The target is a helix-turn-helix DNA binding protein from Caudoviricetes.

Target sequence: MTMNTDDPLLTPKETADLLSIPLSTLRYWRSENKGPAPTKLGYRTVRYRRSTVLKYAASREQRADG

Starting antibody Fv, numbered sequentially along each chain: VH: EVQLVESGGGLVQPGGSLRLSCAASGYLGGFVHLNWVRQAPGKGLEWVGMILVILLIIRYNQKFKDRFTISVDKSKNTLYLQMNSLRAEDTAVYYCARSEFLLGALIFDYWGQGTLVTVSS VL: DIQMTQSPSSLSASVGDRVTITCRASKTVYNRLAWYQQKPGKAPKLLIYSASTLQSGVPSRFSGSGSGTDFTLTISSLQPEDFATYYCQQNYDLPYTFGQGTKVEIK

Here is the predicted structure of the unmutated complex.
Amino acid sequence: MTMNTDDPLLTPKETADLLSIPLSTLRYWRSENKGPAPTKLGYRTVRYRRSTVLKYAASREQRADG
Amino acid sequence: EVQLVESGGGLVQPGGSLRLSCAASGYLGGFVHLNWVRQAPGKGLEWVGMILVILLIIRYNQKFKDRFTISVDKSKNTLYLQMNSLRAEDTAVYYCARSEFLLGALIFDYWGQGTLVTVSS
Amino acid sequence: DIQMTQSPSSLSASVGDRVTITCRASKTVYNRLAWYQQKPGKAPKLLIYSASTLQSGVPSRFSGSGSGTDFTLTISSLQPEDFATYYCQQNYDLPYTFGQGTKVEIK
Repeated sequence: MTMNTDDPLLTPKETADLLSIPLSTLRYWRSENKGPAPTKLGYRTVRYRRSTVLKYAASREQRADG
Repeated sequence: EVQLVESGGGLVQPGGSLRLSCAASGYLGGFVHLNWVRQAPGKGLEWVGMILVILLIIRYNQKFKDRFTISVDKSKNTLYLQMNSLRAEDTAVYYCARSEFLLGALIFDYWGQGTLVTVSS
Repeated sequence: DIQMTQSPSSLSASVGDRVTITCRASKTVYNRLAWYQQKPGKAPKLLIYSASTLQSGVPSRFSGSGSGTDFTLTISSLQPEDFATYYCQQNYDLPYTFGQGTKVEIK
């Protein structure tokens, strides 16, 4: 039953891949309180909810005329 | 439902330039990535690069970044590959491929039929 | 770059045979491994992703296994339409890379 995972928590690597950016860029964004909002699951465990990443990308969408 | 049609291939001399097009139908929103993949005659597949359409973020295989440029025209749902300073080893069928993010990775689930580029004097 | 090495480079088999193709990555790719089928003159077709997940519409005689660096594609009972070249591909790190291919010929 894969339909119940439509909004998974993603690792930082998966999030960077989804956004087509280097992982180092995503880490930099987090350190500067930029980019999609992370979800901390524990002391060292950071995740990104897919829907939060999509909202971030939608708010930053580039126009074709750019 | 999803269709990808490449065009613009042909015969070109070494040092020349060529622009390939990939007309895409279907949904291109969300986290859709469009890719270029090539295959030299009798050889395997080689990833050239991709674009995340929503953000216009482009990633290249480093071996091509100096000569090849990827772009998209969202109004035409068309992906482009501009190839400059062409060499004989660039002779290949060039495929457009769409990838979706599934189970934590980008999966190449739709491919066009390819367009042949021949670089020869 | 992560190198993907397939073996064998070619094989001949009879209809009904069990066929096994291997793929080795030069570094761990975890489960970020896909298998494609390509027939002459056609684009590749996705068979398996995430090492073992069968793509929709692909016959159940195809299966994938492995993780890390060593992966296997198995065709449990080879059919005449399975004459093709098979490629593995890692989608863990850029550039995404493919194996050299395994040509399967029907004896």

All structures and binding effects here are computed rather than measured, so they may be mistaken.

## Trial 1: heavy-chain F31L

With F31L in heavy-chain CDR-H1, the design comes out ahead in the prediction. Phe31 lies against the target's Leu18, Arg50, Val53 and Leu54. Leucine keeps only the two leucine contacts, while heavy-chain His33 gains one with Leu18. A smaller hydrophobic side chain may let the loop settle more comfortably against this patch. The mutant becomes the current lead.

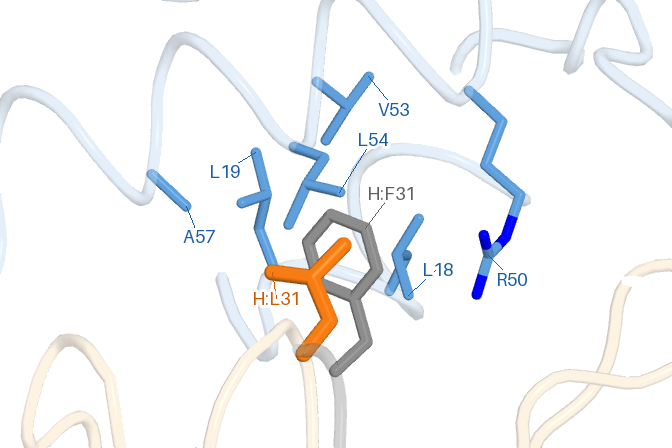
Heavy-chain F31L near Leu18, Arg50, Val53 and Leu54, with the old side chain gray, the new one orange and the target's residues blue. These views use one predicted model apiece and draw its polar contacts as dashes; only those that persist from model to model count as bonds in the text.

## Trial 2: heavy-chain G104I

G104I, in heavy-chain CDR-H3, is predicted to be strongly deleterious. Gly104 just grazes the target's Glu14, and with isoleucine the complex cannot be modelled reliably. A bulky, branched side chain probably lacks room here, or restricts a backbone that needs glycine's freedom.

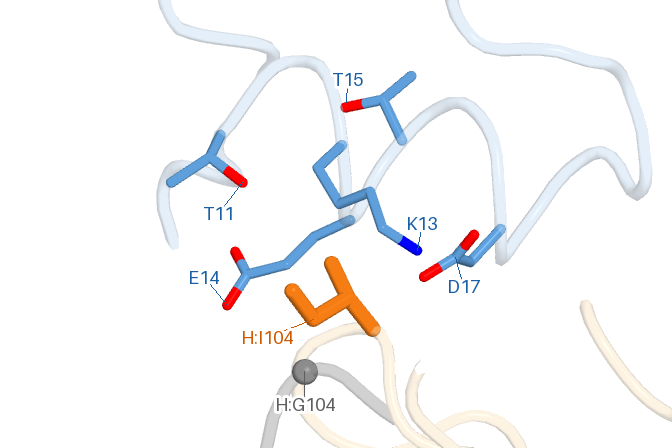
Heavy-chain G104I, laid onto the earlier design's pose, near the target's Lys13, Glu14 and Asp17.

## Trial 3: heavy-chain L103G

Predicted affinity increases with L103G, also in heavy-chain CDR-H3. Neither leucine nor glycine makes steady contact with the target, and heavy-chain Lys74 even loses a contact with the target's Ala64. The contacts do not explain the gain, though glycine may ease the loop into a suitable shape. L103G joins the current lead.

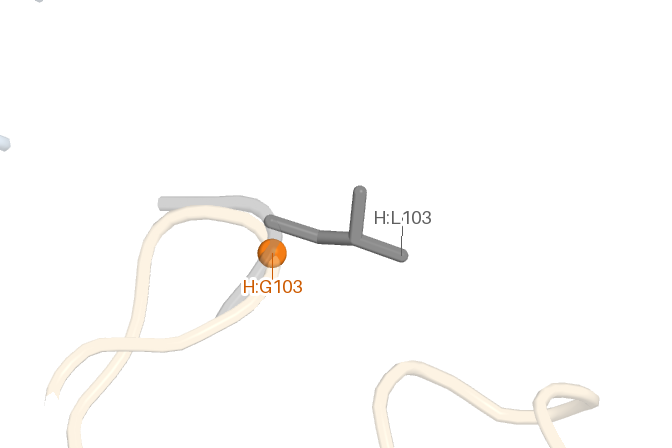
Heavy-chain L103G, with no target residue close enough to be drawn.

## Trial 4: light-chain R32F

The light-chain CDR-L1 mutation R32F falls far behind in the prediction. Arg32 forms a salt bridge with the target's Glu14, which an uncharged ring cannot replace, and Phe32 finds no lasting contact. The salt bridge from light-chain Asp93 to the target's Lys13 also disappears, as does a backbone hydrogen bond from heavy-chain Phe101 to the target's Arg50. Arg32 seems to steady more than its own pairing.

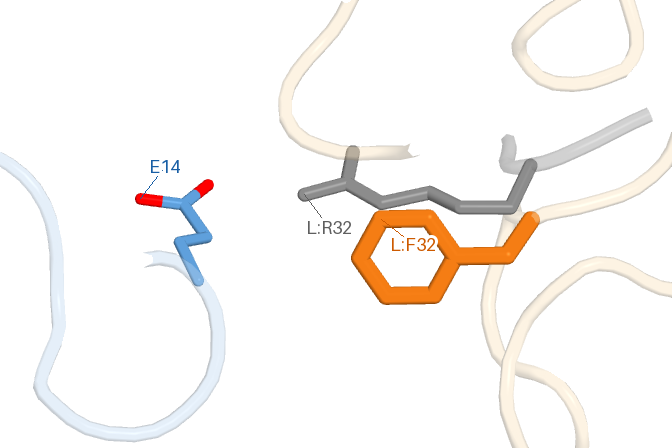
Light-chain R32F beside the target's Glu14.

## Trial 5: heavy-chain G104A

Predicted affinity decreases with heavy-chain G104A. Alanine rests against the target's Glu14, heavy-chain Phe101 reaches Asp17, and the backbone of heavy-chain Gly103 hydrogen-bonds to Arg50. However, Phe101 leaves Leu10 and Glu14, and heavy-chain His33 loses its hydrogen bond to the Leu18 backbone. Even a methyl group appears to displace its neighbors, consistent with the larger penalty for isoleucine. Gly104 stays.

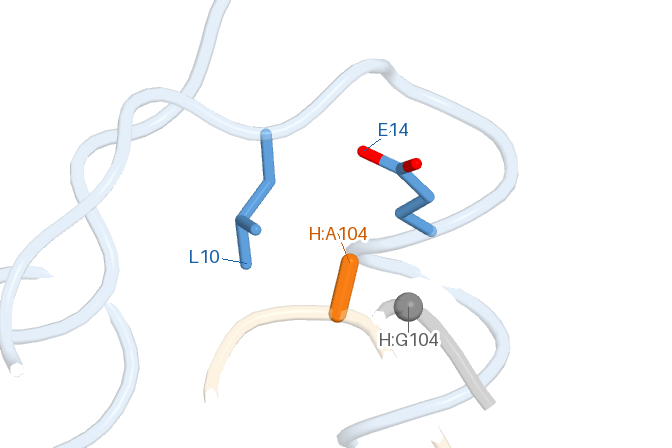
Heavy-chain G104A near the target's Leu10 and Glu14.

## Trial 6: heavy-chain L31F and M50F

Pairing heavy-chain L31F with M50F, in CDR-H2, is predicted to be highly deleterious. The restored Phe31 adds the target's Val53 and Ala57 to its leucine contacts, and Phe50 presses against Ser20, which methionine only brushed. Meanwhile, heavy-chain His33 and Phe101 lose their hydrogen bonds to Leu18 and Arg50, and heavy-chain Leu52 gains contact with Ser20 as Arg59 stops packing there. The rings may crowd the interface. Trial 1 suggests Phe31 bears some of the cost, but the share due to Phe50 is unknown.

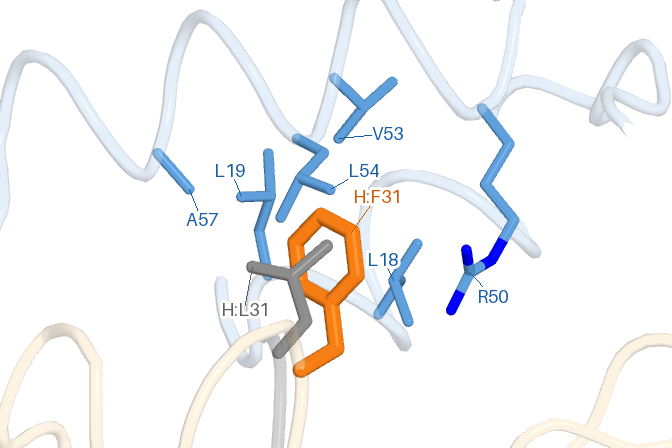
Heavy-chain L31F near the target's Leu18, Val53, Leu54 and Ala57.

## Trial 7: heavy-chain F101L

F101L, in heavy-chain CDR-H3, is predicted to be neutral. Leucine keeps phenylalanine's contacts with the target's Leu10 and Leu18, drops Glu14, and makes its backbone hydrogen bond to Asn4 instead of Arg50. Heavy-chain Tyr27 also picks up the target's Met3. Covering the two leucines seems to matter more than having a ring. The current lead retains Phe101.

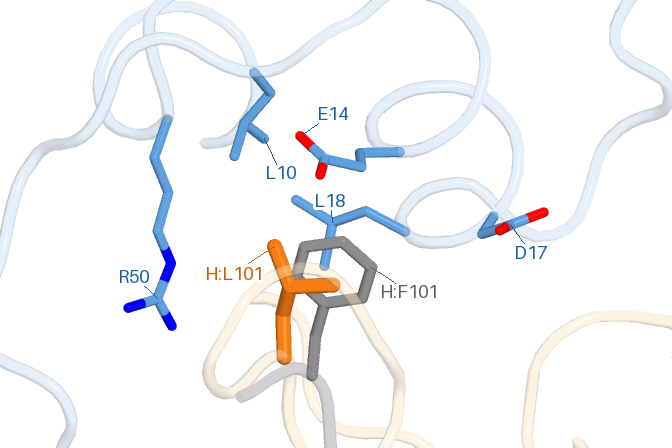
Heavy-chain F101L near the target's Leu10, Glu14, Leu18 and Arg50.

## Trial 8: heavy-chain H33M

Predicted affinity decreases sharply with H33M in heavy-chain CDR-H1. His33 sits against the target's Leu18 and hydrogen-bonds to both its backbone and Ser20. The methionine variant yields no trustworthy binding arrangement. Methionine offers hydrophobic surface but lacks histidine's ring nitrogens, so the lost polar anchoring is a likely cause.

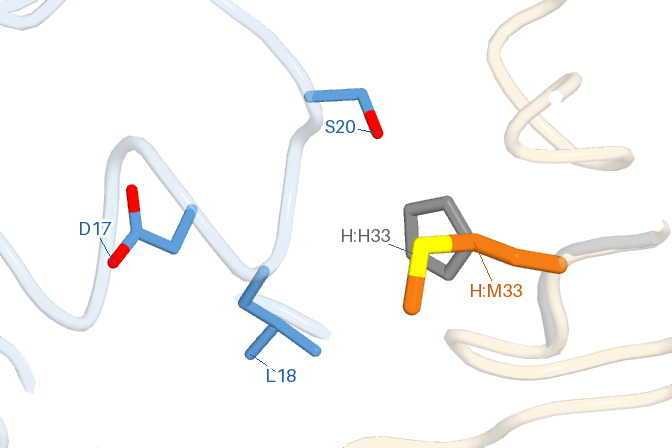
Heavy-chain H33M, laid onto the earlier design's pose, near the target's Asp17, Leu18 and Ser20.

## Trial 9: heavy-chain I54S

The heavy-chain CDR-H2 mutation I54S leaves predicted affinity about level. Isoleucine touches the target's Ala57 and Glu61, while serine touches only Glu61. The extra hydrophobic contact apparently contributes little, and the current lead keeps Ile54.

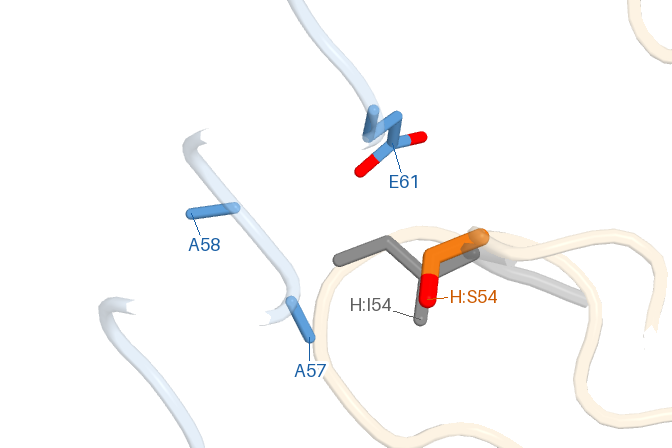
Heavy-chain I54S near the target's Ala57, Ala58 and Glu61.

## Trial 10: light-chain R32E

Light-chain R32E comes out far behind in the prediction. It replaces the positive partner of the target's Glu14 with another negative charge, and no dependable pose emerges. Repulsion may contribute, but since uncharged phenylalanine also fares badly, losing the salt bridge is the likely common cause.

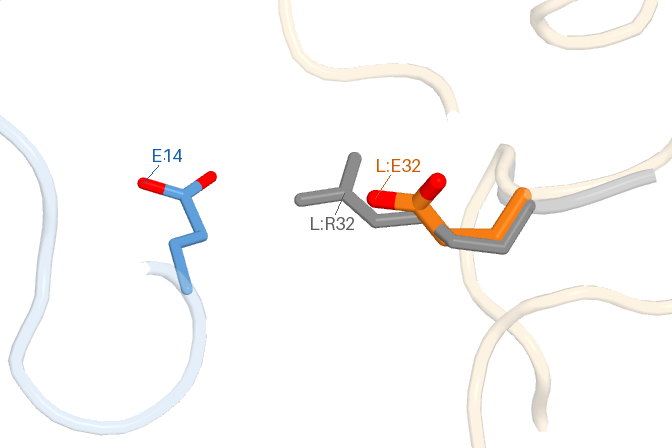
Light-chain R32E, laid onto the earlier design's pose, beside the target's Glu14.

## Trial 11: heavy-chain L106V

L106V, in heavy-chain CDR-H3, brings a large decrease in predicted affinity. Leu106 only skims the target's Asp17, and the shorter valine has no steady contact. So small a change in contacts does not account for the result. Leucine may instead support the loop's shape.

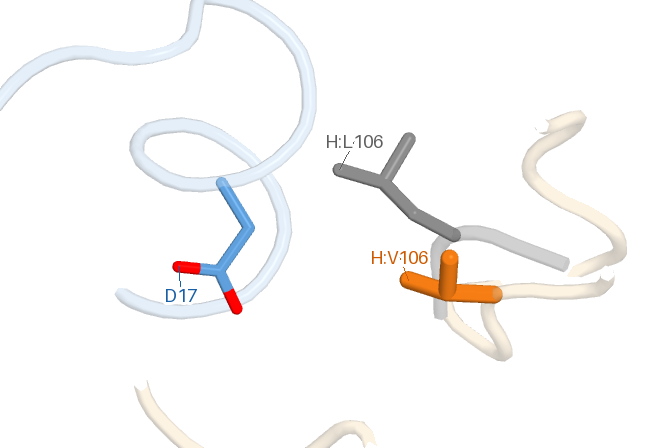
Heavy-chain L106V near the target's Asp17.

## Trial 12: heavy-chain G29P and D109A

Together, heavy-chain G29P in CDR-H1 and D109A in CDR-H3 are predicted to be beneficial. Neither position consistently touches the target, before or after. Heavy-chain Leu52 gains contact with the target's Ser20, while heavy-chain His33 and Phe101 lose their hydrogen bonds to Ser20 and Arg50. These shifts offer no clear explanation. Proline could stiffen its loop and alanine removes a charge, but their effects cannot be separated. Both enter the current lead.

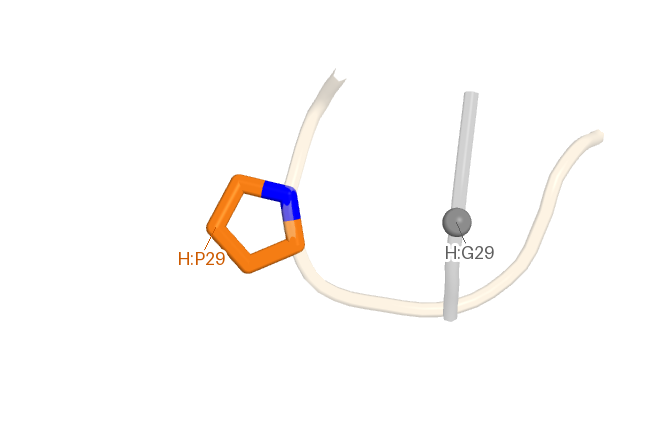
Heavy-chain G29P, with the old binder laid onto the new pose and no target residue close enough to be drawn.

## Trial 13: heavy-chain L52P

With L52P in heavy-chain CDR-H2, the design drops far behind in the prediction. Leucine contacts the target's Leu19 and Ser20, but proline reaches only Ser20. Further along the loop, Ile54 loses its backbone hydrogen bond with the target's Gln62, Leu55 leaves Ala57, and Leu56 leaves Gln62. Proline's constrained backbone probably distorts this whole stretch.

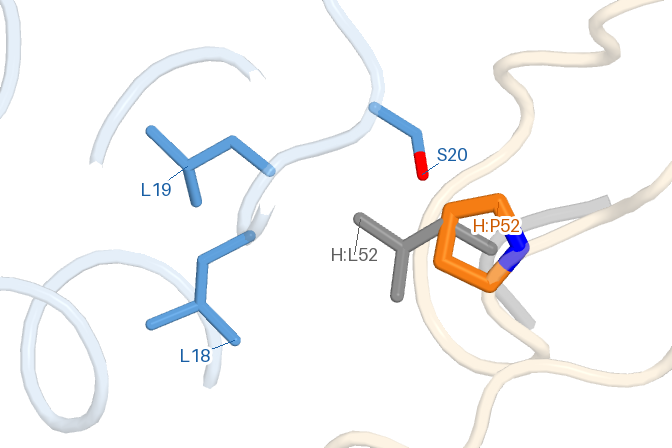
Heavy-chain L52P near the target's Leu18, Leu19 and Ser20.

## Trial 14: heavy-chain M50T

Predicted affinity is essentially unchanged by heavy-chain M50T. Methionine and threonine both make only glancing contact with the target's Ser20. Heavy-chain Leu52 loses its contact with that serine and heavy-chain Arg59 its hydrogen bond to the serine's backbone, at little apparent cost. A smaller residue is tolerated, but Met50 remains in the current lead.

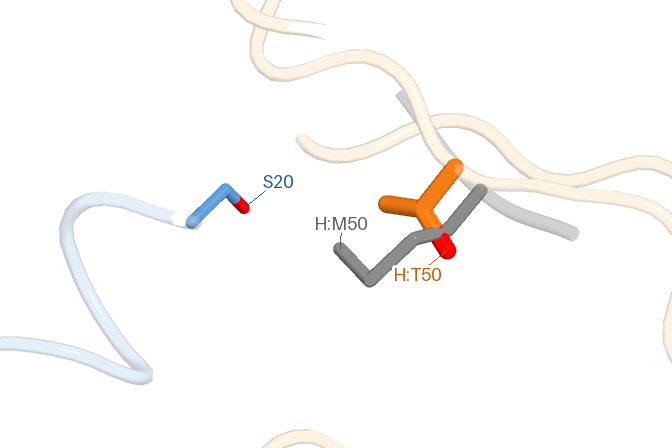
Heavy-chain M50T beside the target's Ser20.

## Trial 15: heavy-chain L106D

Heavy-chain L106D is predicted to be severely deleterious. Leucine's faint contacts with the target's Asp17 and Ser20 vanish. Heavy-chain His33 regains its hydrogen bond to Ser20, but heavy-chain Phe101 shifts from Leu10 and Glu14 to Asp17, and heavy-chain Arg59 leaves Pro22. A negative charge near Asp17 may be unwelcome. Given valine's similar penalty, though, the simpler inference is that the loop depends on leucine's size and shape.

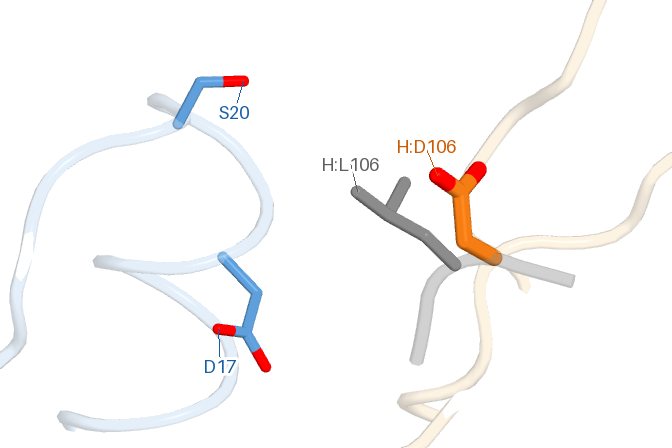
Heavy-chain L106D near the target's Asp17 and Ser20.

## Trial 16: heavy-chain L31D and R59F

Combining heavy-chain L31D with R59F, in CDR-H2, decreases predicted affinity steeply. In the current lead, Leu31 covers the target's Leu18, Leu54 and Ala57, while Arg59 lies along Ser20 and Pro22 and hydrogen-bonds to the Ser20 backbone. The double mutant cannot be placed with confidence. Aspartate puts a charge against a hydrophobic patch, and phenylalanine cannot supply arginine's hydrogen bond, so either or both could be responsible.

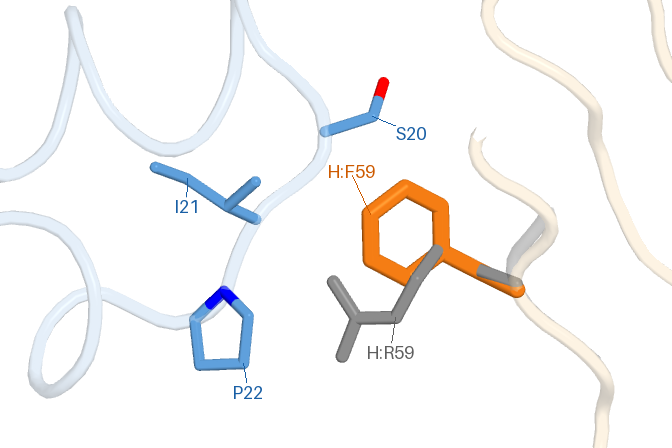
Heavy-chain R59F, laid onto the earlier design's pose, near the target's Ser20, Ile21 and Pro22.

## What the predictions favor

The best design comes from trial 12 and carries heavy-chain F31L, L103G, G29P and D109A. It comes out far ahead of the start in the prediction, with a confidently modelled interface.

Final sequence: VH: EVQLVESGGGLVQPGGSLRLSCAASGYLPGLVHLNWVRQAPGKGLEWVGMILVILLIIRYNQKFKDRFTISVDKSKNTLYLQMNSLRAEDTAVYYCARSEFLGGALIFAYWGQGTLVTVSS VL: DIQMTQSPSSLSASVGDRVTITCRASKTVYNRLAWYQQKPGKAPKLLIYSASTLQSGVPSRFSGSGSGTDFTLTISSLQPEDFATYYCQQNYDLPYTFGQGTKVEIK

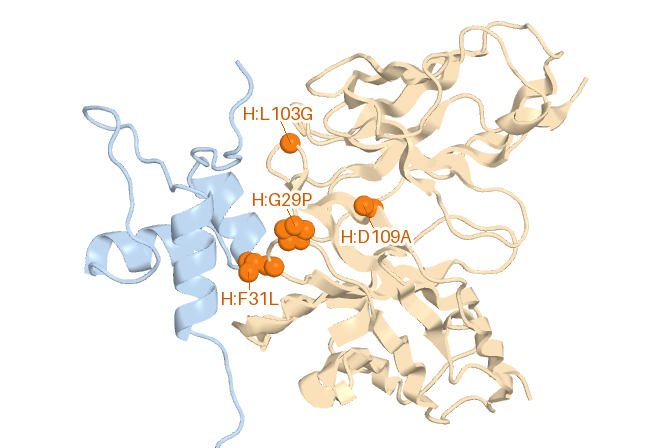
The whole final complex, with the target pale blue, the binder pale orange and the side chains that differ from the start as orange spheres.

The predictions favor hydrophobic cover for the target's Leu10, Leu18, Leu19, Leu54 and Ala57. On the heavy chain, that means leucine at 31 and 52, and phenylalanine or leucine at 101. Heavy-chain positions 54 to 56 extend the interface toward Gln62, although 54 also accepts serine.

Around this patch, the modelled interface relies on polar partners, especially heavy-chain His33 for the Leu18 backbone and positively charged light-chain Arg32 for Glu14. Light-chain Asp93 pairs with Lys13, heavy-chain Lys74 pairs with Glu61, and heavy-chain Arg59 lies along Ser20 and Pro22, though none of these three is tested alone.

Heavy-chain residues with little or no target contact matter too: the predictions favor glycine at 103 and 104, leucine at 106, and Pro29 with Ala109 as a pair. They argue against adding bulk at heavy-chain 104, putting proline at 52, shortening Leu106, or giving up the polar side chains of heavy-chain His33 and light-chain Arg32.